Interviewer: The target is a bacterial sensory transduction regulator from Selenomonadaceae, and the starting design is a 66-residue minibinder.

Target sequence: MGLFDGFRGDEDPQATSIHSAIKAELDKHEWNYEESEGREEGQEGTYFYMRNELENDAPVTVVIAIREHADADGFIKIKIYDIAYLPEDGDRAALLTKINEWNAGFRYVKFCLDRDQDVVADIDLPLDLHKGVFRPENVMSMMALGMHIVENVFDDLMELCVRGHKSRPQES

Starting design: SGESKPARKKRIRIFFFVRGLRMEYHDMSEDDLSAFILDILINFYGLSEEQAEAALQAFKDHEAAN

Folding the sequences together gives this model.
Amino acid sequence: MGLFDGFRGDEDPQATSIHSAIKAELDKHEWNYEESEGREEGQEGTYFYMRNELENDAPVTVVIAIREHADADGFIKIKIYDIAYLPEDGDRAALLTKINEWNAGFRYVKFCLDRDQDVVADIDLPLDLHKGVFRPENVMSMMALGMHIVENVFDDLMELCVRGHKSRPQES
Amino acid sequence: SGESKPARKKRIRIFFFVRGLRMEYHDMSEDDLSAFILDILINFYGLSEEQAEAALQAFKDHEAAN
Repeated sequence: MGLFDGFRGDEDPQATSIHSAIKAELDKHEWNYEESEGREEGQEGTYFYMRNELENDAPVTVVIAIREHADADGFIKIKIYDIAYLPEDGDRAALLTKINEWNAGFRYVKFCLDRDQDVVADIDLPLDLHKGVFRPENVMSMMALGMHIVENVFDDLMELCVRGHKSRPQES
Repeated sequence: SGESKPARKKRIRIFFFVRGLRMEYHDMSEDDLSAFILDILINFYGLSEEQAEAALQAFKDHEAAN
């Protein structure tokens, strides 16, 4: 598995894949996760899924998405979702004002209101294909930091949103 | 007498949270950052002062060993 466009063949014997490094770190700390690997055209990359609870017992989902392919920038995305959603009659302007305030104050974590009115927290970590030693501990730390930040703003979020994920219609 | 699985998970999460917070505020003085971390551990995570100091010291000891 290569992270670099110019290394699509065999990996350097001293190279460590991003997926394997993160997996080893999760396993080292006995973190529970489900794993998915995409080898289909257009879906290259790997995913770790974790169902966690915040300190207030609110359930959230954490995803680590690792995108590696020759024709796109490599990156790791940490996404925390199933946090909350804006109800149909909710105050969108107040929510977006709060999101802007939070995003202005935090270096690594970005809150977004997505198309489905779900509030998510994202952390994007670019992969530096030419310079860096990859440190999987940074992924662990950003995930923990992201969860803390979600917890820190949770009461304010509940003043504007409904906990969880907006129900999807059961349609054929 | 051993540490329960939920307590271990919380301790590890706090460890990486402390590491992440130092990345977030890397330009803060060590003393100011330590005070800030202790405040969060006590007032947000509900640790006693003794527990918070022990958690921060465990992180520092781990960093020094590595």

How does the binder sit?

Designer: Every structure and binding change here is computed, with nothing measured in a lab. The binder's first helix makes most of the interface. Its R8 pairs with target E30, and R13 with target E55 and E151. Binder I12 and F16 meet target H29, with F16 also reaching E137, M140 and S141, while binder F17 lies against target L145 and H148. Further along, R19 hydrogen-bonds to target E137, N138 and S141, and M23 and E24 hold the target loop at R107. From the second helix, F44 and Y45 flank target H148.

Interviewer: Does the F16K+M23W mutant enhance binding?

Designer: No, predicted binding falls sharply. Binder F16 sits against target H29 and M140, and binder M23 against target N138 and M142, but the mutant cannot be placed reliably. A partly buried charge or an oversized ring could be responsible, and the pair doesn't separate them.

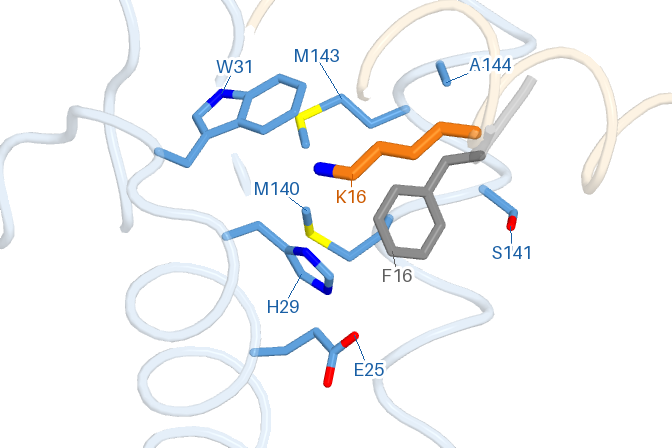
F16K laid onto the parent's pose near target H29, M140 and S141, with the old side chain gray, the new one orange and target residues blue. Each close-up shows one of several predicted models, with close polar atoms joined by dashes; the text follows the consensus of the predictions, so the two can differ.

Interviewer: Tighter or looser after F16I?

Designer: Tighter, by prediction, and this becomes the parent sequence. Isoleucine keeps the contacts with target H29 and M140 and the main-chain hydrogen bond to S141, so a smaller hydrophobic group seems sufficient. Binder R13 also moves from target E55 toward H29, which may contribute.

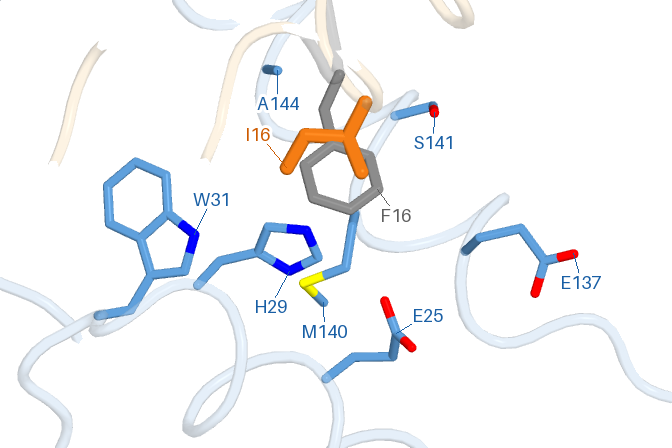
F16I beside target H29, M140 and S141.

Interviewer: Is binding preserved, improved or reduced following I16N+R19Q?

Designer: Greatly reduced in the prediction, with no dependable bound arrangement. Asparagine puts a polar group where isoleucine meets target M140, and glutamine may be too short for arginine's hydrogen bonds to target E137, N138 and S141. Either could do the damage.

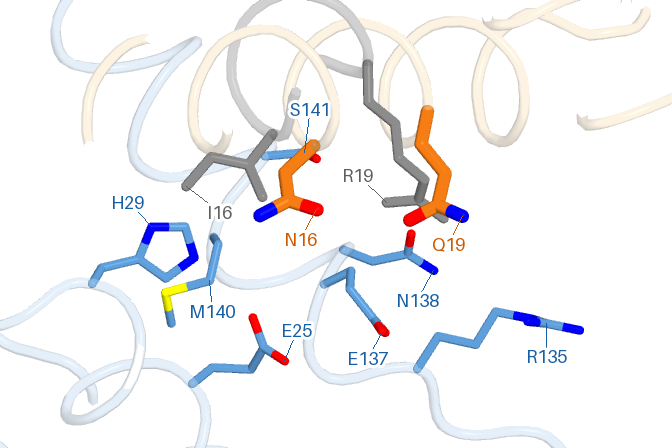
I16N+R19Q with target H29, E137, N138, M140 and S141.

Interviewer: Compared with the parent sequence, does E24L improve binding?

Designer: No, computed binding declines steeply, and the binder's position becomes uncertain. In the parent, the glutamate hydrogen-bonds to the backbone of target R107 and Y108. A leucine side chain cannot do that, which probably releases the loop.

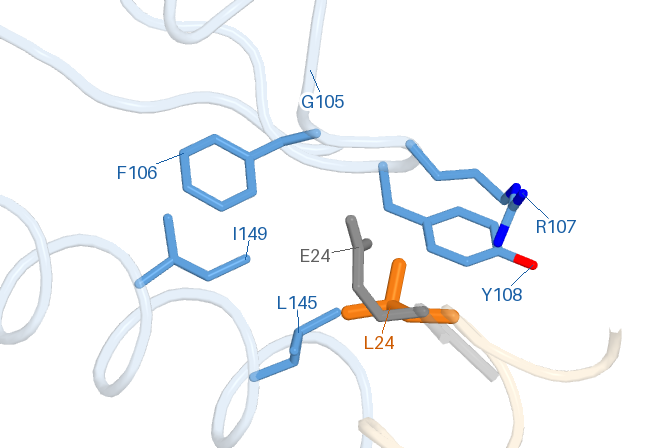
E24L overlaid on the parent's pose, near target F106, R107, Y108 and L145.

Interviewer: Does R13Y enhance binding?

Designer: No, it is predicted to weaken binding severely. Binder R13 donates hydrogen bonds to the backbone of target H29 and E30 and rests against W31. The mutant has no trustworthy pose, but a rigid, neutral ring seems a poor substitute for a flexible positive chain near this acidic surface.

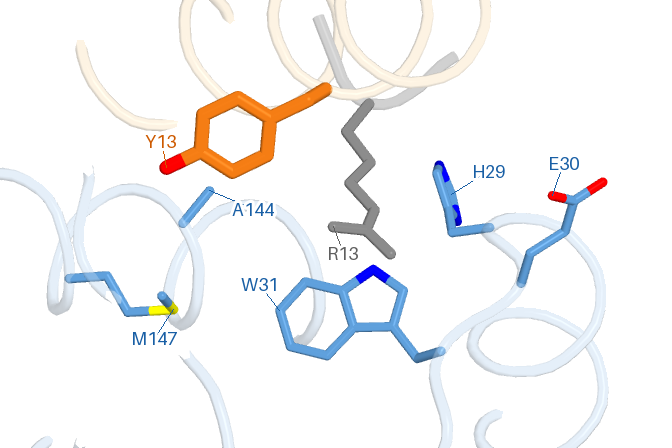
R13Y beside target H29, E30 and W31.

Interviewer: Tighter or looser with D27G?

Designer: Looser, as modelled. This binder loop residue forms a salt bridge with target R107, whereas glycine makes no lasting contact. The lost bridge need not be the cause, since glycine may also make the loop too flexible.

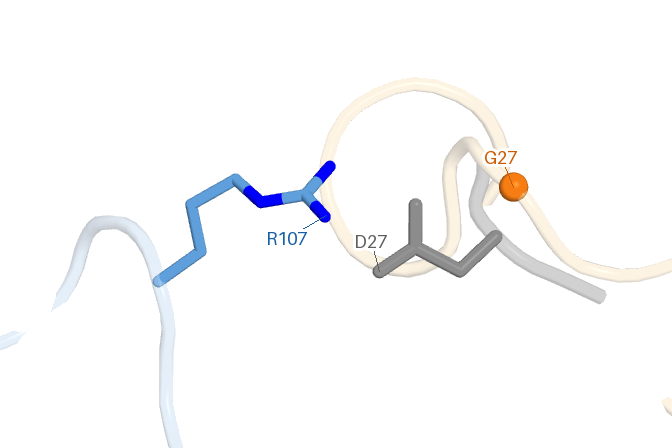
D27G and target R107.

Interviewer: Does Y45L preserve, improve or reduce binding?

Designer: It reduces predicted binding a great deal, leaving no convincing docked structure. The tyrosine extends from the second helix to target E55. Leucine is shorter and has neither ring nor hydroxyl, so it may fail to span that gap.

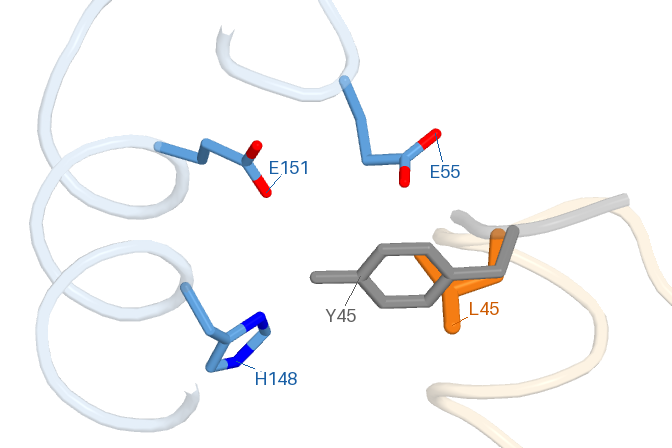
Y45L near target E55, H148 and E151.

Interviewer: Does F17L bind better than the parent sequence?

Designer: Yes, predicted binding improves, and F17L is carried forward with F16I. Leucine touches target A144 and H148 just as phenylalanine does, and neighbouring binder I16 now reaches A144 too. The smaller side chain may let the helices settle together.

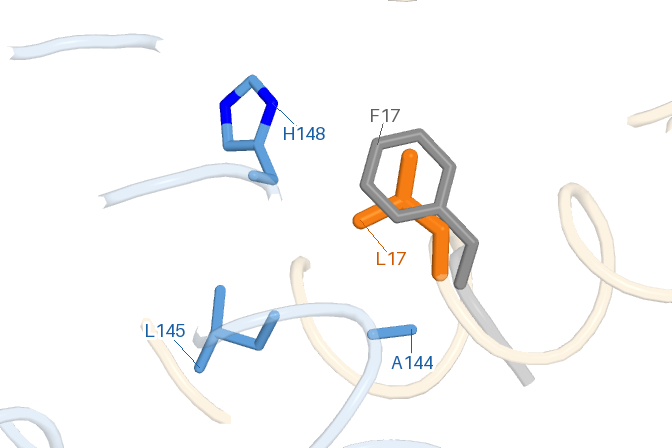
F17L facing target A144, L145 and H148.

Interviewer: Does the R19L mutant enhance binding?

Designer: No, expected binding drops heavily, and no clear pose emerges. Arginine hydrogen-bonds to target N138 and the backbone of E137. This polar patch apparently needs donors that a leucine side chain lacks.

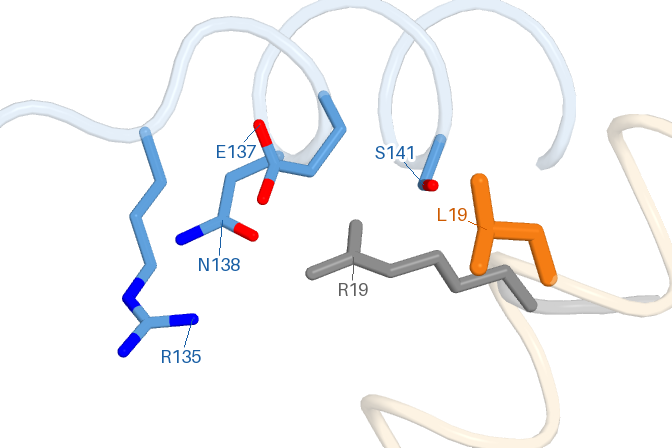
R19L near target R135, E137, N138 and S141.

Interviewer: Tighter or looser after L21T+M23R?

Designer: Much looser in the prediction, with the placement unresolved. Binder L21 only grazes target L145 and H148, while M23 lies against target Y108 and M142. Arginine may suit that hydrophobic spot badly, or threonine may destabilize the helix.

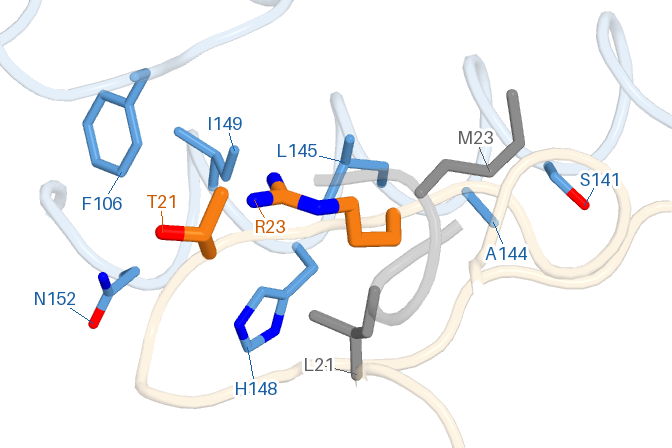
L21T+M23R laid onto the parent's pose, with target F106, S141, L145 and H148.

Interviewer: Is binding preserved, improved or reduced following R19Y+E24L?

Designer: Strongly reduced, as computed, and the mutant's contacts cannot be read with confidence. It removes the side chains that hydrogen-bond to target E137 and N138 and to the R107 loop. E24L is already very damaging alone, so this says little about tyrosine.

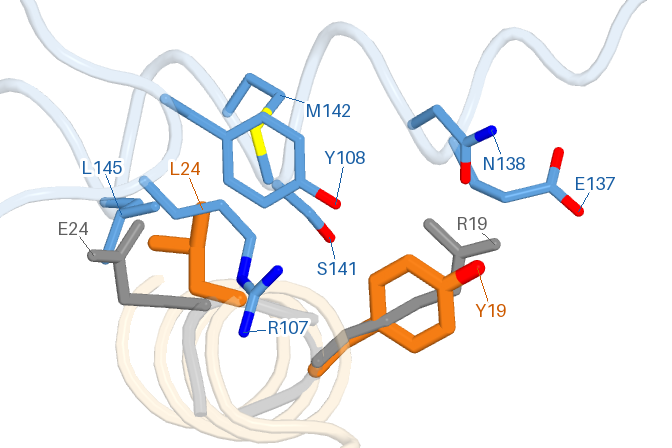
R19Y+E24L superimposed on the parent's pose, near target R107, Y108, E137 and N138.

Interviewer: Against the parent sequence, does F44Q improve binding?

Designer: Yes, modelled binding improves, and F44Q joins the parent sequence. Phenylalanine lies across target H148, E151 and N152, while glutamine hydrogen-bonds to N152. Those neighbours are all polar, so an amide plausibly matches them better than a hydrophobic ring.

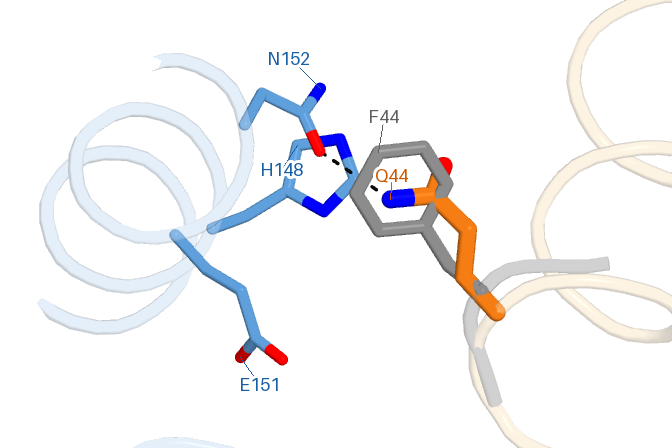
F44Q beside target H148, E151 and N152.

Interviewer: Does H26W enhance binding?

Designer: No, predicted binding is essentially unaltered, so the parent sequence stays. Histidine in the binder's loop just brushes target R107, and tryptophan rests against it more fully. Binder Y45 meanwhile loses its packing against target H148, perhaps offsetting any gain.

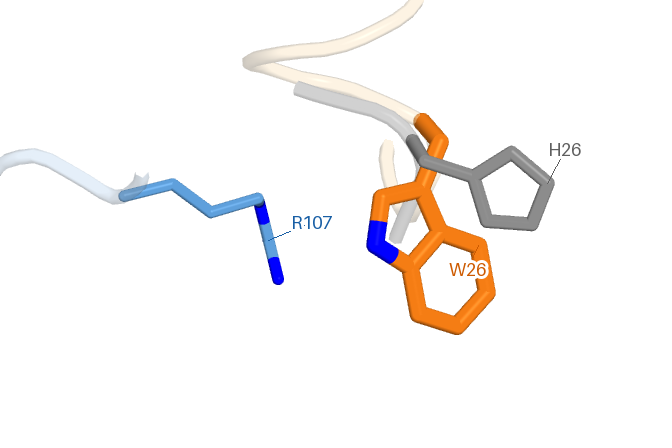
H26W and target R107.

Interviewer: Tighter or looser after D27S?

Designer: Neither, really, by prediction, and aspartate is kept. Serine gives up the salt bridge and hardly reaches target R107. That suggests the bridge is dispensable, and that glycine's cost has more to do with loop flexibility.

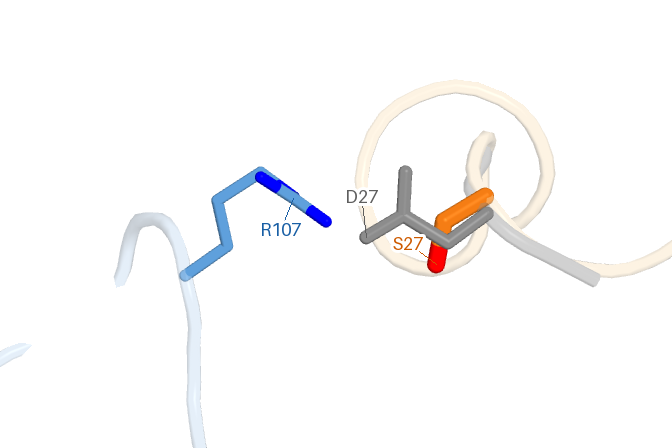
D27S next to target R107.

Interviewer: Is binding preserved, improved or reduced with Y45M?

Designer: Reduced, in the prediction. Methionine still touches target E55 but loses tyrosine's packing and hydrogen bond with H148, and the bond from binder Q44 to target N152 goes too. Hydrophobic contact alone seems insufficient here.

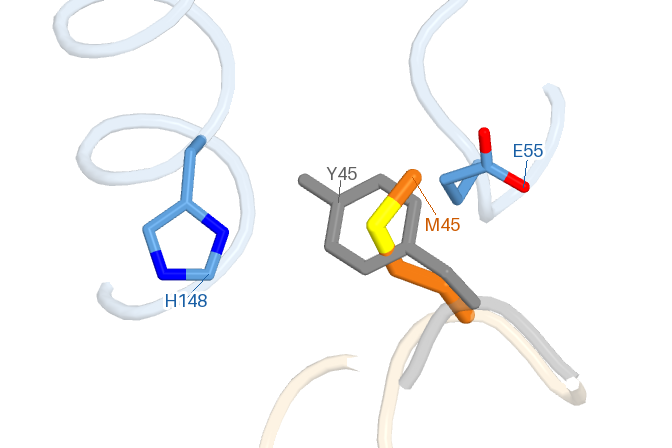
Y45M with target E55 and H148.

Interviewer: Does E24A improve on the parent sequence?

Designer: No, computed binding declines greatly. Alanine touches target Y108 and bonds to R107 through its own main chain, but glutamate's side-chain bonds to that loop's backbone are gone, along with its contacts to target F106 and L145. As with leucine, the missing carboxylate is the likely cause.

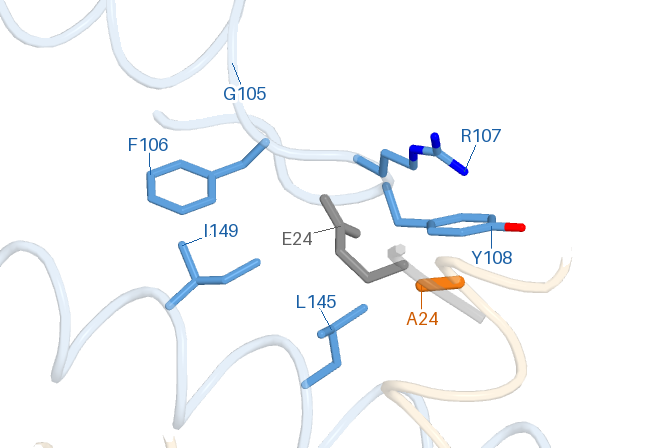
E24A near target F106, R107, Y108 and L145.

Interviewer: Does the I16F+H26S mutant enhance binding?

Designer: Yes, it enhances predicted binding and becomes the parent sequence. The restored phenylalanine adds packing against target E137 and S141 while leaving A144, and serine hydrogen-bonds to target R107, which histidine only skims. Binder R13 also returns to target E55. Neither substitution can take the credit alone, especially as isoleucine is favored in the starting background.

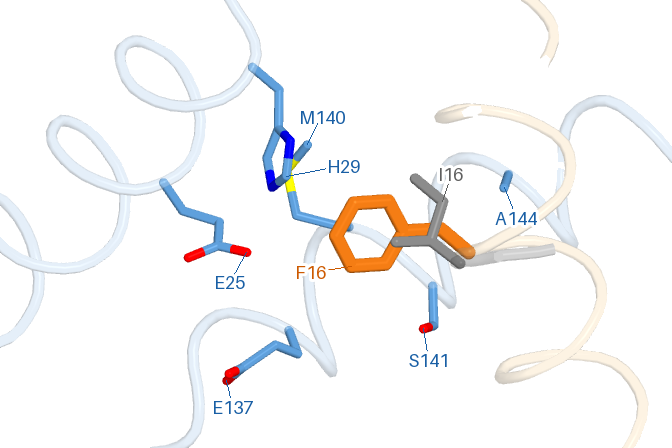
I16F beside target H29, E137, M140 and S141.

Interviewer: Tighter or looser after R8E+Y45A?

Designer: Far looser, as predicted, with no reliable structure for the complex. R8E replaces the salt-bridge partner of target E30 with a like charge, and Y45A removes the side chain that meets target E55 and H148. Other substitutions at binder position 45 hurt on their own, so the charge reversal's share is unknown.

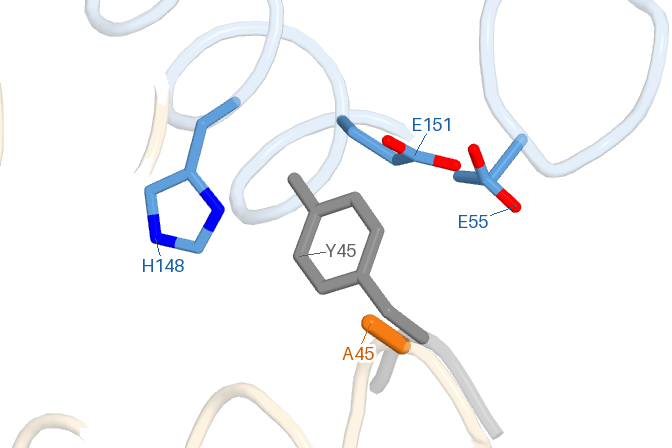
Y45A laid onto the parent's pose, near target E55, H148 and E151.

Interviewer: Is binding preserved, improved or reduced following E24W?

Designer: Reduced, as modelled. Tryptophan bonds to target R107 and Y108 through its main chain and spreads over Y108, N138, S141 and M142. That packing may partly compensate, but glutamate's side-chain hydrogen bonds are lost, and binder M23 lets go of the target loop.

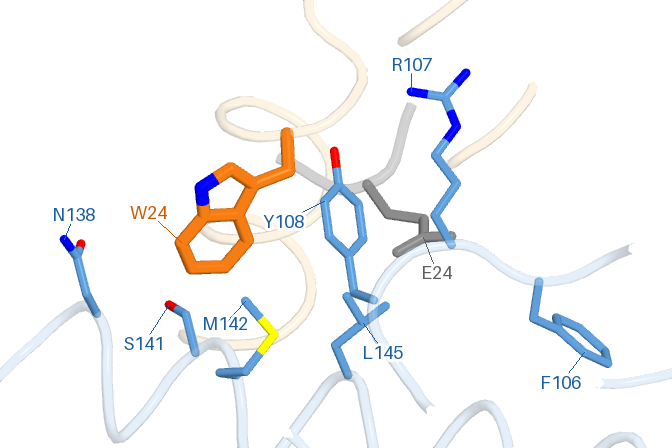
E24W among target R107, Y108, N138, S141 and M142.

Interviewer: Which design ranks highest overall?

Designer: The one carrying F17L+H26S+F44Q, with phenylalanine at position 16 as in the start. It is predicted to bind far better than the starting design, and its interface is modelled with confidence.

Final design: SGESKPARKKRIRIFFLVRGLRMEYSDMSEDDLSAFILDILINQYGLSEEQAEAALQAFKDHEAAN

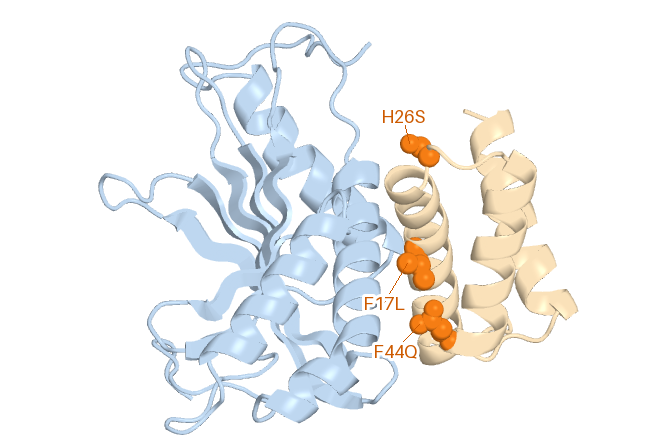
The whole final complex, with the target pale blue, the binder pale orange and the side chains that differ from the start as orange spheres.

Interviewer: What does this target want from a binder?

Designer: The predictions favor a hydrophobic centre held by polar anchors. In the centre, binder position 16 takes phenylalanine or isoleucine against target H29 and M140, and leucine suits position 17 against target A144 and H148. Binder M23 covers target Y108 and M142, though it is never changed alone.

The anchors are binder R13 near target E55, R19 at target E137 and N138, E24 on the backbone of target R107 and Y108, and Y45 at target E55 and H148. At the edge, glutamine at binder position 44 suits target N152, while loop positions 26 and 27 tolerate some variation.

The predictions disfavor trading those anchors for hydrophobic or, at positions 13 and 24, aromatic side chains, and they disfavor glycine at 27. Polar or charged residues at 16 and 23 also look risky, though that evidence comes only from paired substitutions.